The target is a DUF2357 domain-containing protein from Clostridium, possibly just one domain of it.

Target sequence: MEIRTKKVTLDTKENRFLKFMLITIIHKIDSFIRTYTSTPWKKNEDIINKLNTMKKVINNKLKTSFLKYVVSDYRNICYL

Starting minibinder: SPEEFVEDFLKELYALLEAVRRFFLKSKRPIDPESLRIITEVLPSLIEASEDYDVSGSKSSAESLLSRLEARAAREAAAAS

Predicted starting complex, target first:
């Protein structure tokens, strides 16, 4: 029986941190848009569209790149 | 003001990307080319989103840190061959 090593070596702490931060960015964009659209200000729709585009880029990388095999583990990521 | 609210958020996004870049630069491991590619594909979206806002300090810092990552990755690739 042989077990081929494929993407297992890509599950590094650096790549886990990258994945965590990309997920964090998506959540912060969602939170920002929710807050911004609830204000009485006149909205700049261009920034909303651009932030949604950025979110789509990040989601695509999370789904289609090697990051889909990286463990998403926010609870165990040590940072301040 | 409405502009400052957006600017503060954009600066926060730049700070998050800077933390990723700093973490990679601090690491002793060779920079994974696929991870660098993802970072270089996300940053332009942020730069474009921020082009009408006053975030030039954050943008300059991000471009400098990306250049340092790219230079280190190039040195590592040359050393490996």
């Amino acid at each position: 029986m042989e077990i081929r090593t494929k993407k297992v070596t890509l599950d590094t702490k650096e790549n886990r941190f990258l994945k965590f931060m990309l997920i964090t960015i998506i959540h912060k964009i969602d939170s920002f848009i929710r807050t911004y659209t609830s204000t009485p200000w006149k909205k700049n729709e261009d920034i909303i569209n651009k932030l949604n585009t950025m979110k789509k880029v990040i989601n695509n990388k999370l789904k289609t790149s090697f990051l889909k095999y990286v463990v998403s583990d926010y609870r165990n990521i040590c940072y301040l | 003001s409405p502009e400052e609210f957006v600017e503060d958020f954009l600066k926060e996004l730049y700070a998050l990307l800077e933390a990723v870049r700093r973490f990679f630069l601090k690491s002793k491991r060779p920079i994974d080319p696929e991870s660098l590619r993802i970072i270089t594909e996300v940053l332009p979206s942020l730069i474009e989103a921020s082009e009408d806002y006053d975030v030039s300090g954050s943008k300059s810092s991000a471009e400098s840190l990306l250049s340092r990552l790219e230079a280190r990755a190039a040195r590592e690739a040359a050393a490996a061959s």

All structures and effects on binding here are computed, not measured, and reflect how a structure prediction model judged the interface.

## Step 1

Binder Phe5 was changed to Arg, Glu12 to Leu, Phe24 to Leu and Glu48 to Gly. On the target, Phe5 had rested against Phe32, Thr35, Tyr36 and Trp41, Glu12 had formed a salt bridge with Lys28, Phe24 had met Glu14 and Leu18, and Glu48 had grazed Lys50.

Computed binding went down sharply. The model could not place the binder with confidence, so no single change could be blamed.

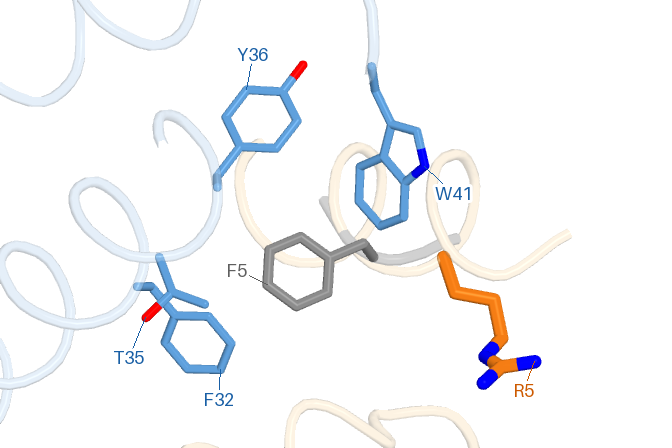
Phe5 to Arg near target Phe32, Tyr36 and Trp41, with the old side chain gray, the new one orange and target residues blue. Dashes in these pictures mark polar contacts in a single prediction; some don't hold up in repeat predictions, and the text doesn't count them.

## Step 2

The starting binder next took Phe9 to Met, Phe24 to Asn, Glu48 to Gln and Tyr53 to Asp. Phe9 had sat among target Lys28, Ile29, Phe32 and Leu51, while the loop residue Tyr53 had hydrogen-bonded to target Asn44 and covered Ile47.

These changes were predicted to impair binding severely, again leaving no reliable pose. Removing aromatic rings all along the interface may have cost too much nonpolar contact.

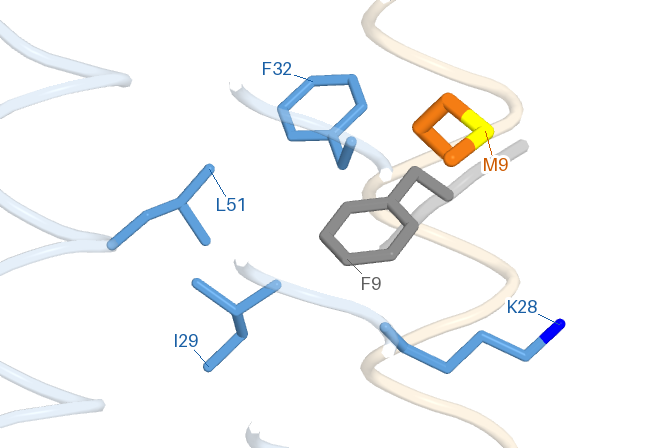
Phe9 to Met among target Lys28, Ile29, Phe32 and Leu51.

## Step 3

This step changed binder Val20 to Thr, Phe23 to Leu, Phe24 to Leu and Ile39 to Arg. Val20 had touched target Phe17 and Met21, Phe23 had lain over Lys13, Glu14 and Phe17, and Ile39 had brushed Leu18.

Computed binding went down. Of those target residues, Thr20 kept only Met21 and Leu23 only Phe17. Leu24 held its predecessor's partners, and Arg39 just reached target Glu14. A polar threonine may have suited this oily patch poorly.

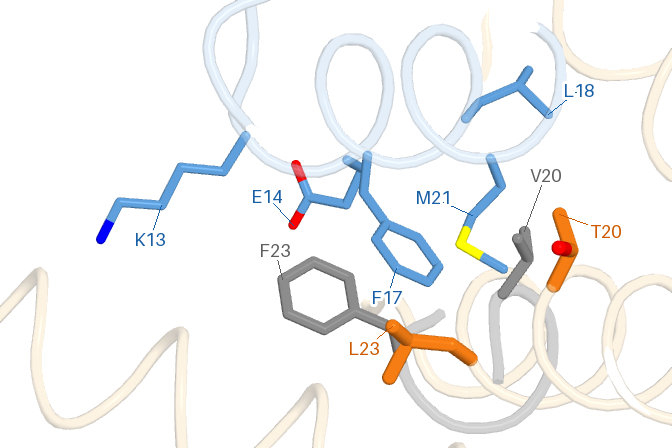
Val20 to Thr and Phe23 to Leu beside target Lys13, Glu14, Phe17 and Met21.

## Step 4

Binder Phe9 went to Tyr, Val42 to Ala and Ser45 to Arg. The latter two, on the second helix, had touched target Ile58 and Met54, respectively.

The prediction was a large impairment of binding. The pose shifted, Tyr9 retained only target Phe32, and neither Ala42 nor Arg45 made lasting contact. The added hydroxyl may have fitted badly in Phe9's largely nonpolar site.

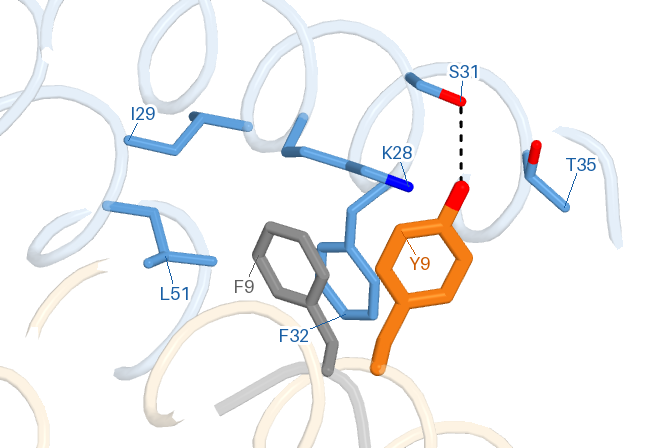
Phe9 to Tyr near target Ile29, Phe32 and Leu51.

## Step 5

The binder changes were Asp32 to Glu, Ala49 to Leu, Glu51 to Asp and Tyr53 to Lys. Besides Tyr53's hold on target Asn44 and Ile47, the old contacts were faint: Asp32 with target Leu10, Asn15 and Phe66, Ala49 with Ile47 and Lys50, and Glu51 with Lys50.

Computed binding fell steeply. Glu32 reached target Leu10 and Leu49 met Lys50, Leu51 and Met54, but Asp51 and Lys53 came away from the target. Losing the tyrosine, or crowding at position 49, may have outweighed the gains.

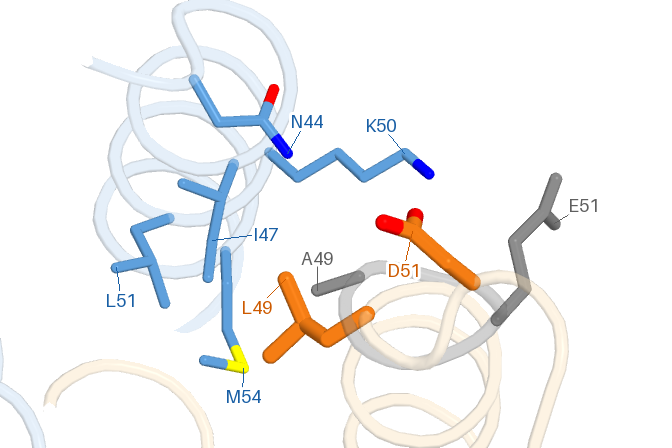
Ala49 to Leu and Glu51 to Asp near target Ile47, Lys50, Leu51 and Met54.

## Step 6

Binder Glu12, the partner of target Lys28, was changed to Lys, along with Ser27 to Ala, Ile38 to Val and Ala49 to Ile. Ser27 had hydrogen-bonded to target Glu14, and Ile38 had nestled against Lys61, Phe66 and Leu67.

The set was predicted to impair binding. The salt bridge and hydrogen bond vanished, Val38 traded target Lys61 for Leu18, and Ile49 spread over target Ile47, Lys50, Leu51 and Met54. Repulsion between the new lysine and target Lys28 plausibly contributed.

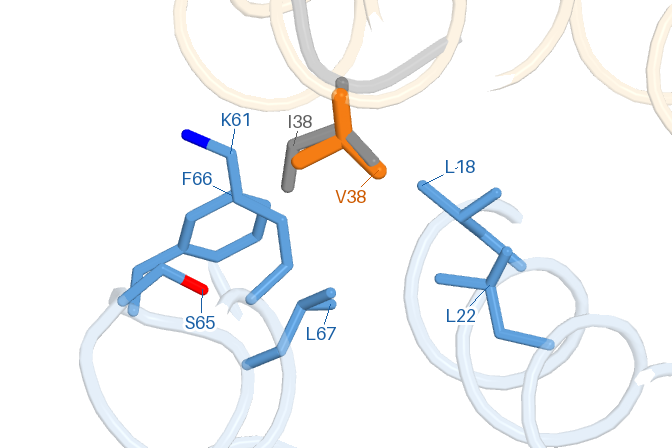
Ile38 to Val near target Leu18, Lys61, Phe66 and Leu67.

## Step 7

Binder Leu16 went to His, Phe23 to Val, Asp32 to Asn and Ser45 to Thr. Leu16 had lain against target Met21, Ile25 and Lys28, Phe23 against Lys13, Glu14 and Phe17, and Ser45 against Met54.

Computed binding went up, making this the best design so far. His16 and Asn32 kept the old contacts, Val23 let go of target Lys13, Thr45 added target Val57, and binder Ala19 now met target Phe17. Threonine's extra methyl may have helped, though no change was tested alone.

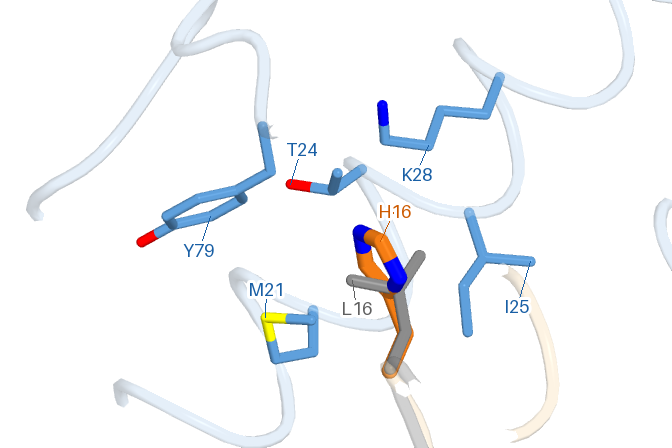
Leu16 to His beside target Met21, Ile25 and Lys28.

## Step 8

Building on step 7, binder Val6 was changed to Ala, Ala19 to Met and Arg21 to Ile. Val6 had touched target Phe32, Tyr36 and Ile47, Ala19 had touched Phe17, and Arg21 had no regular partner.

This was predicted to improve binding, and it became the best design so far. Ala6 kept only target Phe32, but binder Leu10 picked up Ile47. Met19 extended to target Leu80, while Ile21 stayed clear of the target. These small rearrangements did not clearly explain the gain.

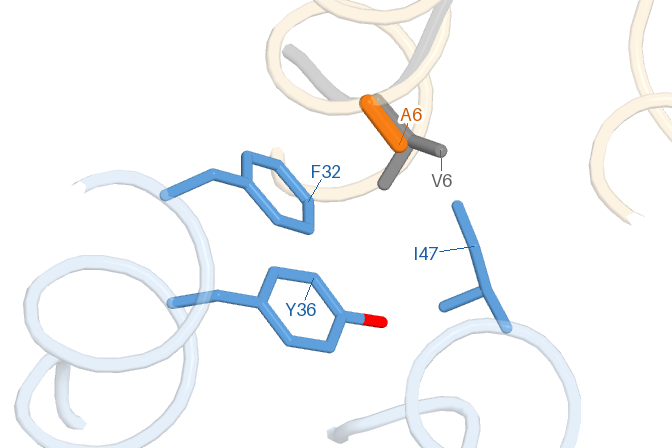
Val6 to Ala near target Phe32, Tyr36 and Ile47.

## Step 9

The step 8 binder received Ser1 to Tyr, Phe24 to Asn, Thr45 to Gly and Leu46 to Tyr. Ser1 had skimmed target Trp41, Phe24 had covered Glu14 and Leu18, and Thr45 and Leu46 had shared Met54.

Computed binding dropped a long way. Asn24 lost target Leu18 and Gly45 scarcely reached Met54, while the new tyrosines found no new partners. Reduced nonpolar cover and a helix-loosening glycine were plausible causes.

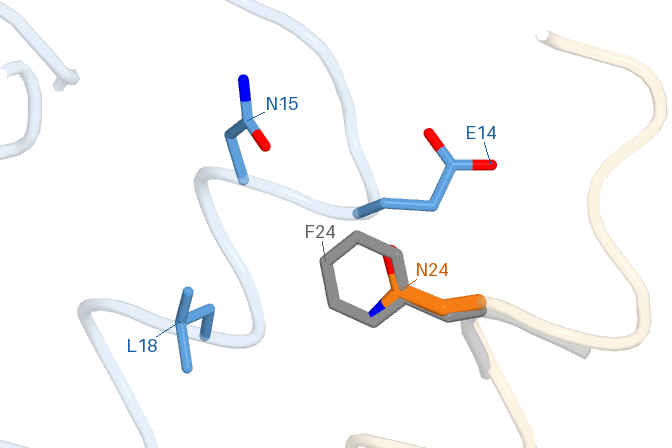
Phe24 to Asn beside target Glu14, Asn15 and Leu18.

## Step 10

Binder Glu12 went to Trp, Ser35 to Asp and Leu46 to Met. The old residues had made the salt bridge to target Lys28, a hydrogen bond to Asn15 and a contact with Met54, respectively.

Binding was predicted to be greatly impaired. The binder moved, Asp35 and Met46 lost touch with the target, and Trp12 leaned on target Lys28 without pairing its charge. Position 35 may have had little room for a charged group.

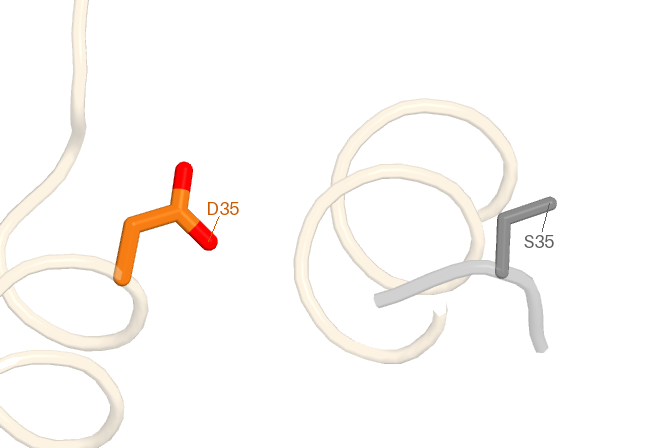
Ser35 to Asp, with the old binder laid onto the new pose and no target residue close enough to draw.

## Step 11

This step changed binder Met19 to Ala, Thr45 to Ala and Glu51 to Lys. Met19 had touched target Phe17 and Leu80, Thr45 had touched Met54 and Val57, and Glu51 had by now formed a salt bridge with Lys50.

Computed binding held about level, so the step 8 design stayed. Contacts with target Leu80 and Val57 disappeared, and Lys51 faced the like charge of target Lys50. Those interactions apparently mattered little, which cast doubt on Thr45 and Met19 as sources of the earlier gains.

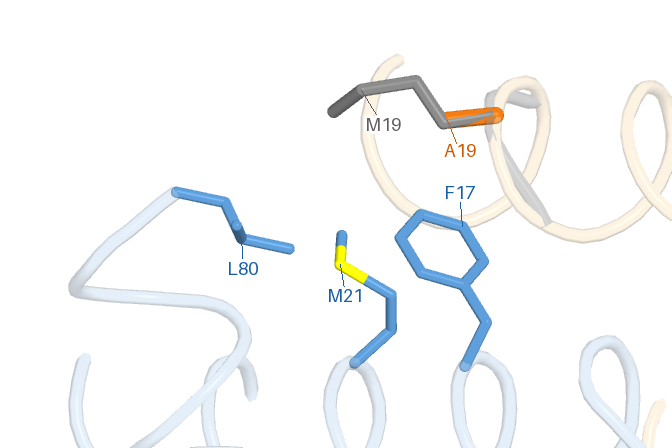
Met19 to Ala near target Phe17, Met21 and Leu80.

## Step 12

Binder Phe9 was changed to Leu, Met19 to Phe and Arg29 to Gly. Arg29, in the loop between the helices, had touched target Thr12 and formed a salt bridge with Glu14.

Predicted binding was essentially unchanged, and the changes were not kept. Leu9 retained target Lys28, Phe32 and Leu51, and Phe19 retained Phe17. Both the salt bridge and binder Ser27's hydrogen bond to target Glu14 went, suggesting they were dispensable. Branched, nonpolar leucine seemed an adequate substitute for Phe9.

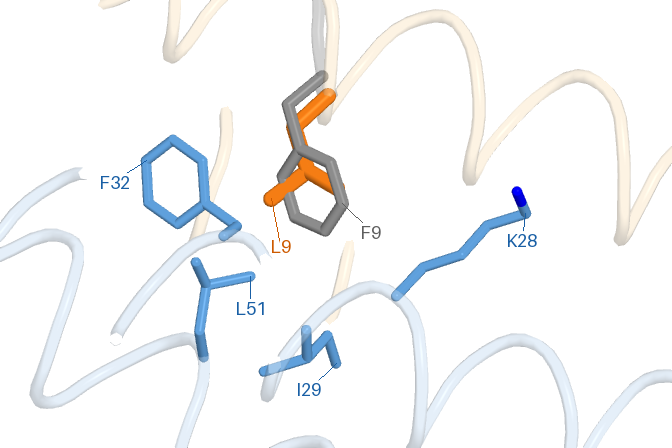
Phe9 to Leu among target Lys28, Ile29, Phe32 and Leu51.

## Step 13

The binder took Phe5 to Met, Met19 to Lys and Ile38 to Asp. Phe5 had rested on target Phe32, Thr35 and Tyr36, and Ile38 on Lys61, Phe66 and Leu67.

Computed binding declined. Met5 lost target Thr35, and Lys19 only grazed Phe17. Asp38 gained a salt bridge to target Lys61 and a hydrogen bond to Ser65, but left Phe66 and Leu67. The polar bonds probably did not repay the lost hydrophobic packing.

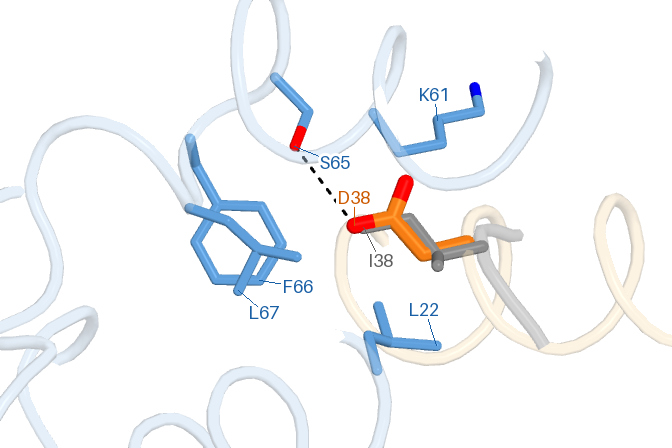
Ile38 to Asp near target Lys61, Ser65, Phe66 and Leu67.

## Step 14

Binder Phe5 went to Gly, Ala6 to Val, Glu12 to Gln and Glu48 to Gln. Phe5 and Ala6 had shared target Phe32, Glu12 had paired with Lys28, and Glu48 had lain against Lys50.

The changes were predicted to leave binding much the same and were set aside. Gly5 made almost no contact, while Val6 reached target Ile47 and perhaps compensated. Gln12 hydrogen-bonded to target Lys28, and Gln48 made a backbone hydrogen bond with Lys50. Neither Phe5's ring nor Glu12's charge appeared essential.

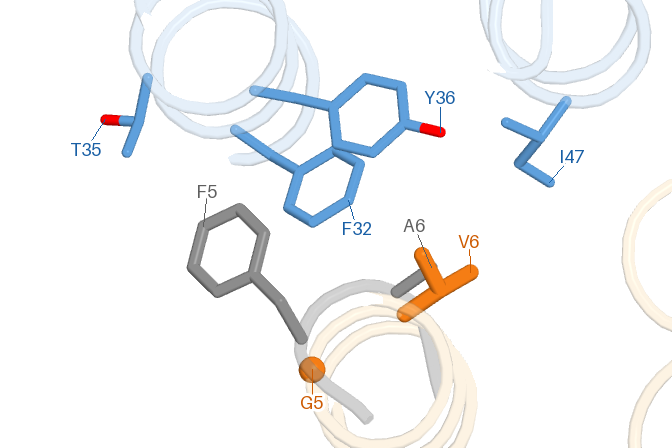
Phe5 to Gly and Ala6 to Val near target Phe32, Tyr36 and Ile47.

## Step 15

Binder Phe5 was changed to Tyr, His16 to Phe and Ser35 to Thr. His16 had touched target Met21, Ile25 and Lys28, and Ser35 had hydrogen-bonded to Asn15.

Computed binding barely moved, leaving the best design so far in place. Tyr5 added target Trp41 and Phe16 added Thr24, while Thr35 lost the hydrogen bond. Small size may thus have mattered more at position 35 than the bond itself.

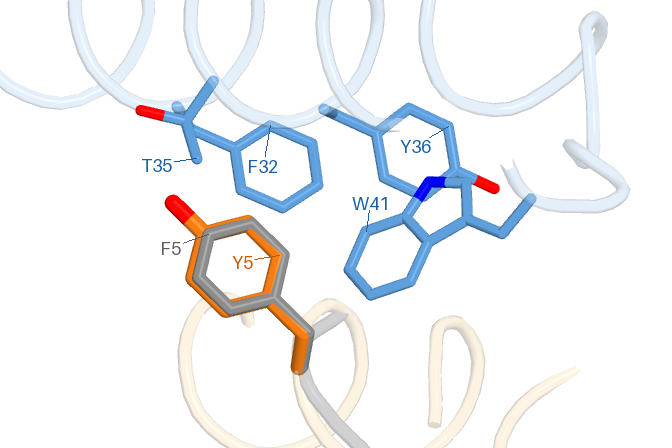
Phe5 to Tyr beside target Phe32, Thr35, Tyr36 and Trp41.

## Step 16

The binder changes were Pro2 to Ala, Phe9 to Lys, Glu34 to Phe and Glu51 to Thr. Pro2 had touched target Trp41, Phe9 had filled its site by Ile29 and Leu51, Glu34 had touched Phe66, and Glu51 had paired with Lys50.

Computed binding plunged. In a shifted pose, Ala2 added target Tyr36 and Phe34 added Leu10, but Thr51 disengaged and Lys9 kept only target Phe32. A positive charge in a greasy site beside target Lys28 was the likeliest problem.

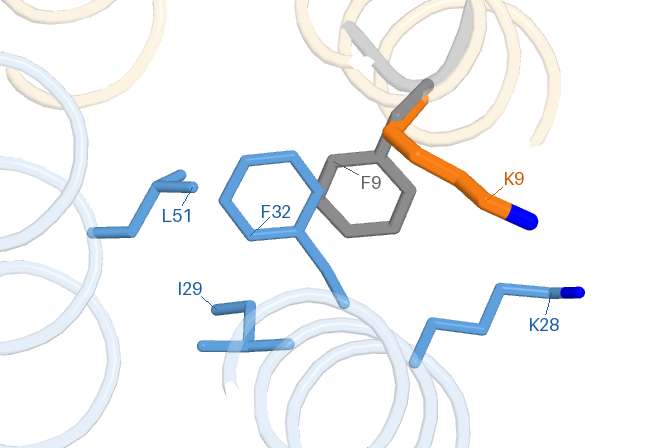
Phe9 to Lys near target Lys28, Ile29, Phe32 and Leu51.

## Step 17

Binder Leu13 went to Phe, Ser35 to Gln and Glu41 to Lys. Leu13 had sat among target Ile25, Ile29 and Met54, Ser35 had bonded to Asn15, and Glu41 had formed a salt bridge with Lys61.

The set was predicted to impair binding heavily. The binder docked differently, with Phe13 against target Phe32 and Leu51, and Gln35 and Lys41 out of contact. Extra bulk at positions 13 and 35, or repulsion from target Lys61, could have displaced it.

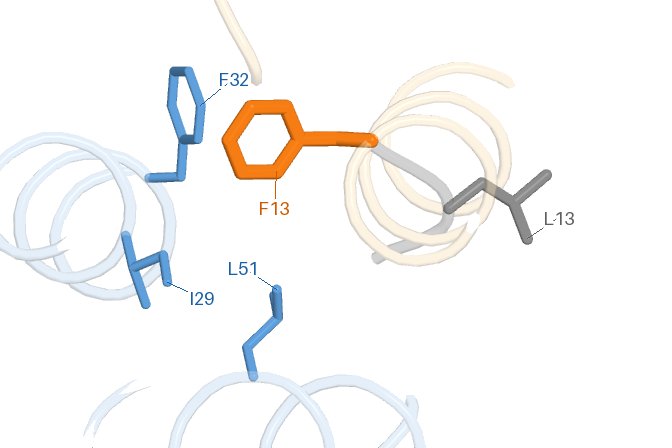
Leu13 to Phe near target Ile29, Phe32 and Leu51, with the old binder laid onto the new pose.

## Step 18

Binder Ala49 was changed to Met, Glu51 to Leu and Tyr53 to His. Ala49 had touched target Lys50 and Leu51, Glu51 had paired with Lys50, and Tyr53 had held Asn44 and Ile47.

Computed binding went down. Met49 found no new partners, and the new Leu51 and His53 left the target. Since step 11 had tolerated losing the salt bridge, the missing tyrosine or the larger residue 49 seemed more likely responsible.

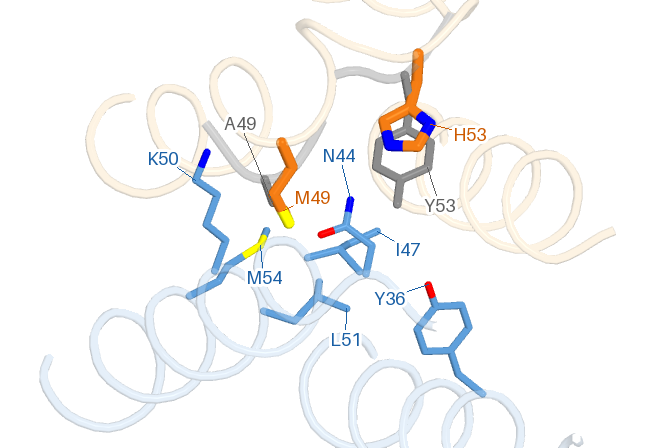
Ala49 to Met and Tyr53 to His near target Asn44, Ile47, Lys50 and Leu51.

## The best design and what the target favors

The step 8 design was the best overall, with a confidently modelled interface and far better predicted binding than the start. It carried Val6 to Ala, Leu16 to His, Ala19 to Met, Arg21 to Ile, Phe23 to Val, Asp32 to Asn and Ser45 to Thr.

Final sequence: SPEEFAEDFLKELYAHLEMVIRVFLKSKRPINPESLRIITEVLPTLIEASEDYDVSGSKSSAESLLSRLEARAAREAAAAS

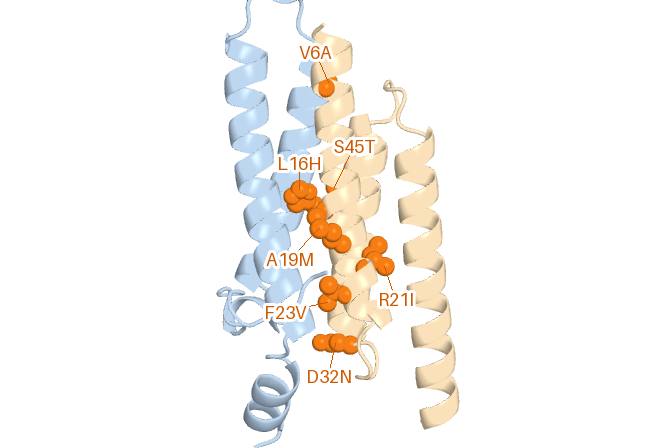
The final complex, with the target pale blue, the binder pale orange and side chains that differ from the start as orange spheres.

Changes always came in groups, so lessons about single positions are inferences. The predictions favor a hydrophobic face across both binder helices. On the first, that means Phe or Leu at 9 against target Phe32 and Leu51, Leu13 against Ile25, Ile29 and Met54, and Val20 and Phe24 over Leu18. On the second, it means Ile38 against target Phe66 and Leu67, Val42 against Ile58, and Leu46 against Met54.

They also favor binder Tyr53 by target Asn44 and Ile47, Glu or Gln at 12 facing target Lys28, and small residues at 35 and 49. Binder positions 5, 16, 19, 29 and 51 tolerated some substitution. The predictions argue against polar or charged groups at the hydrophobic positions, lysines facing target Lys28 or Lys61, and added bulk at binder positions 13, 35 and 49.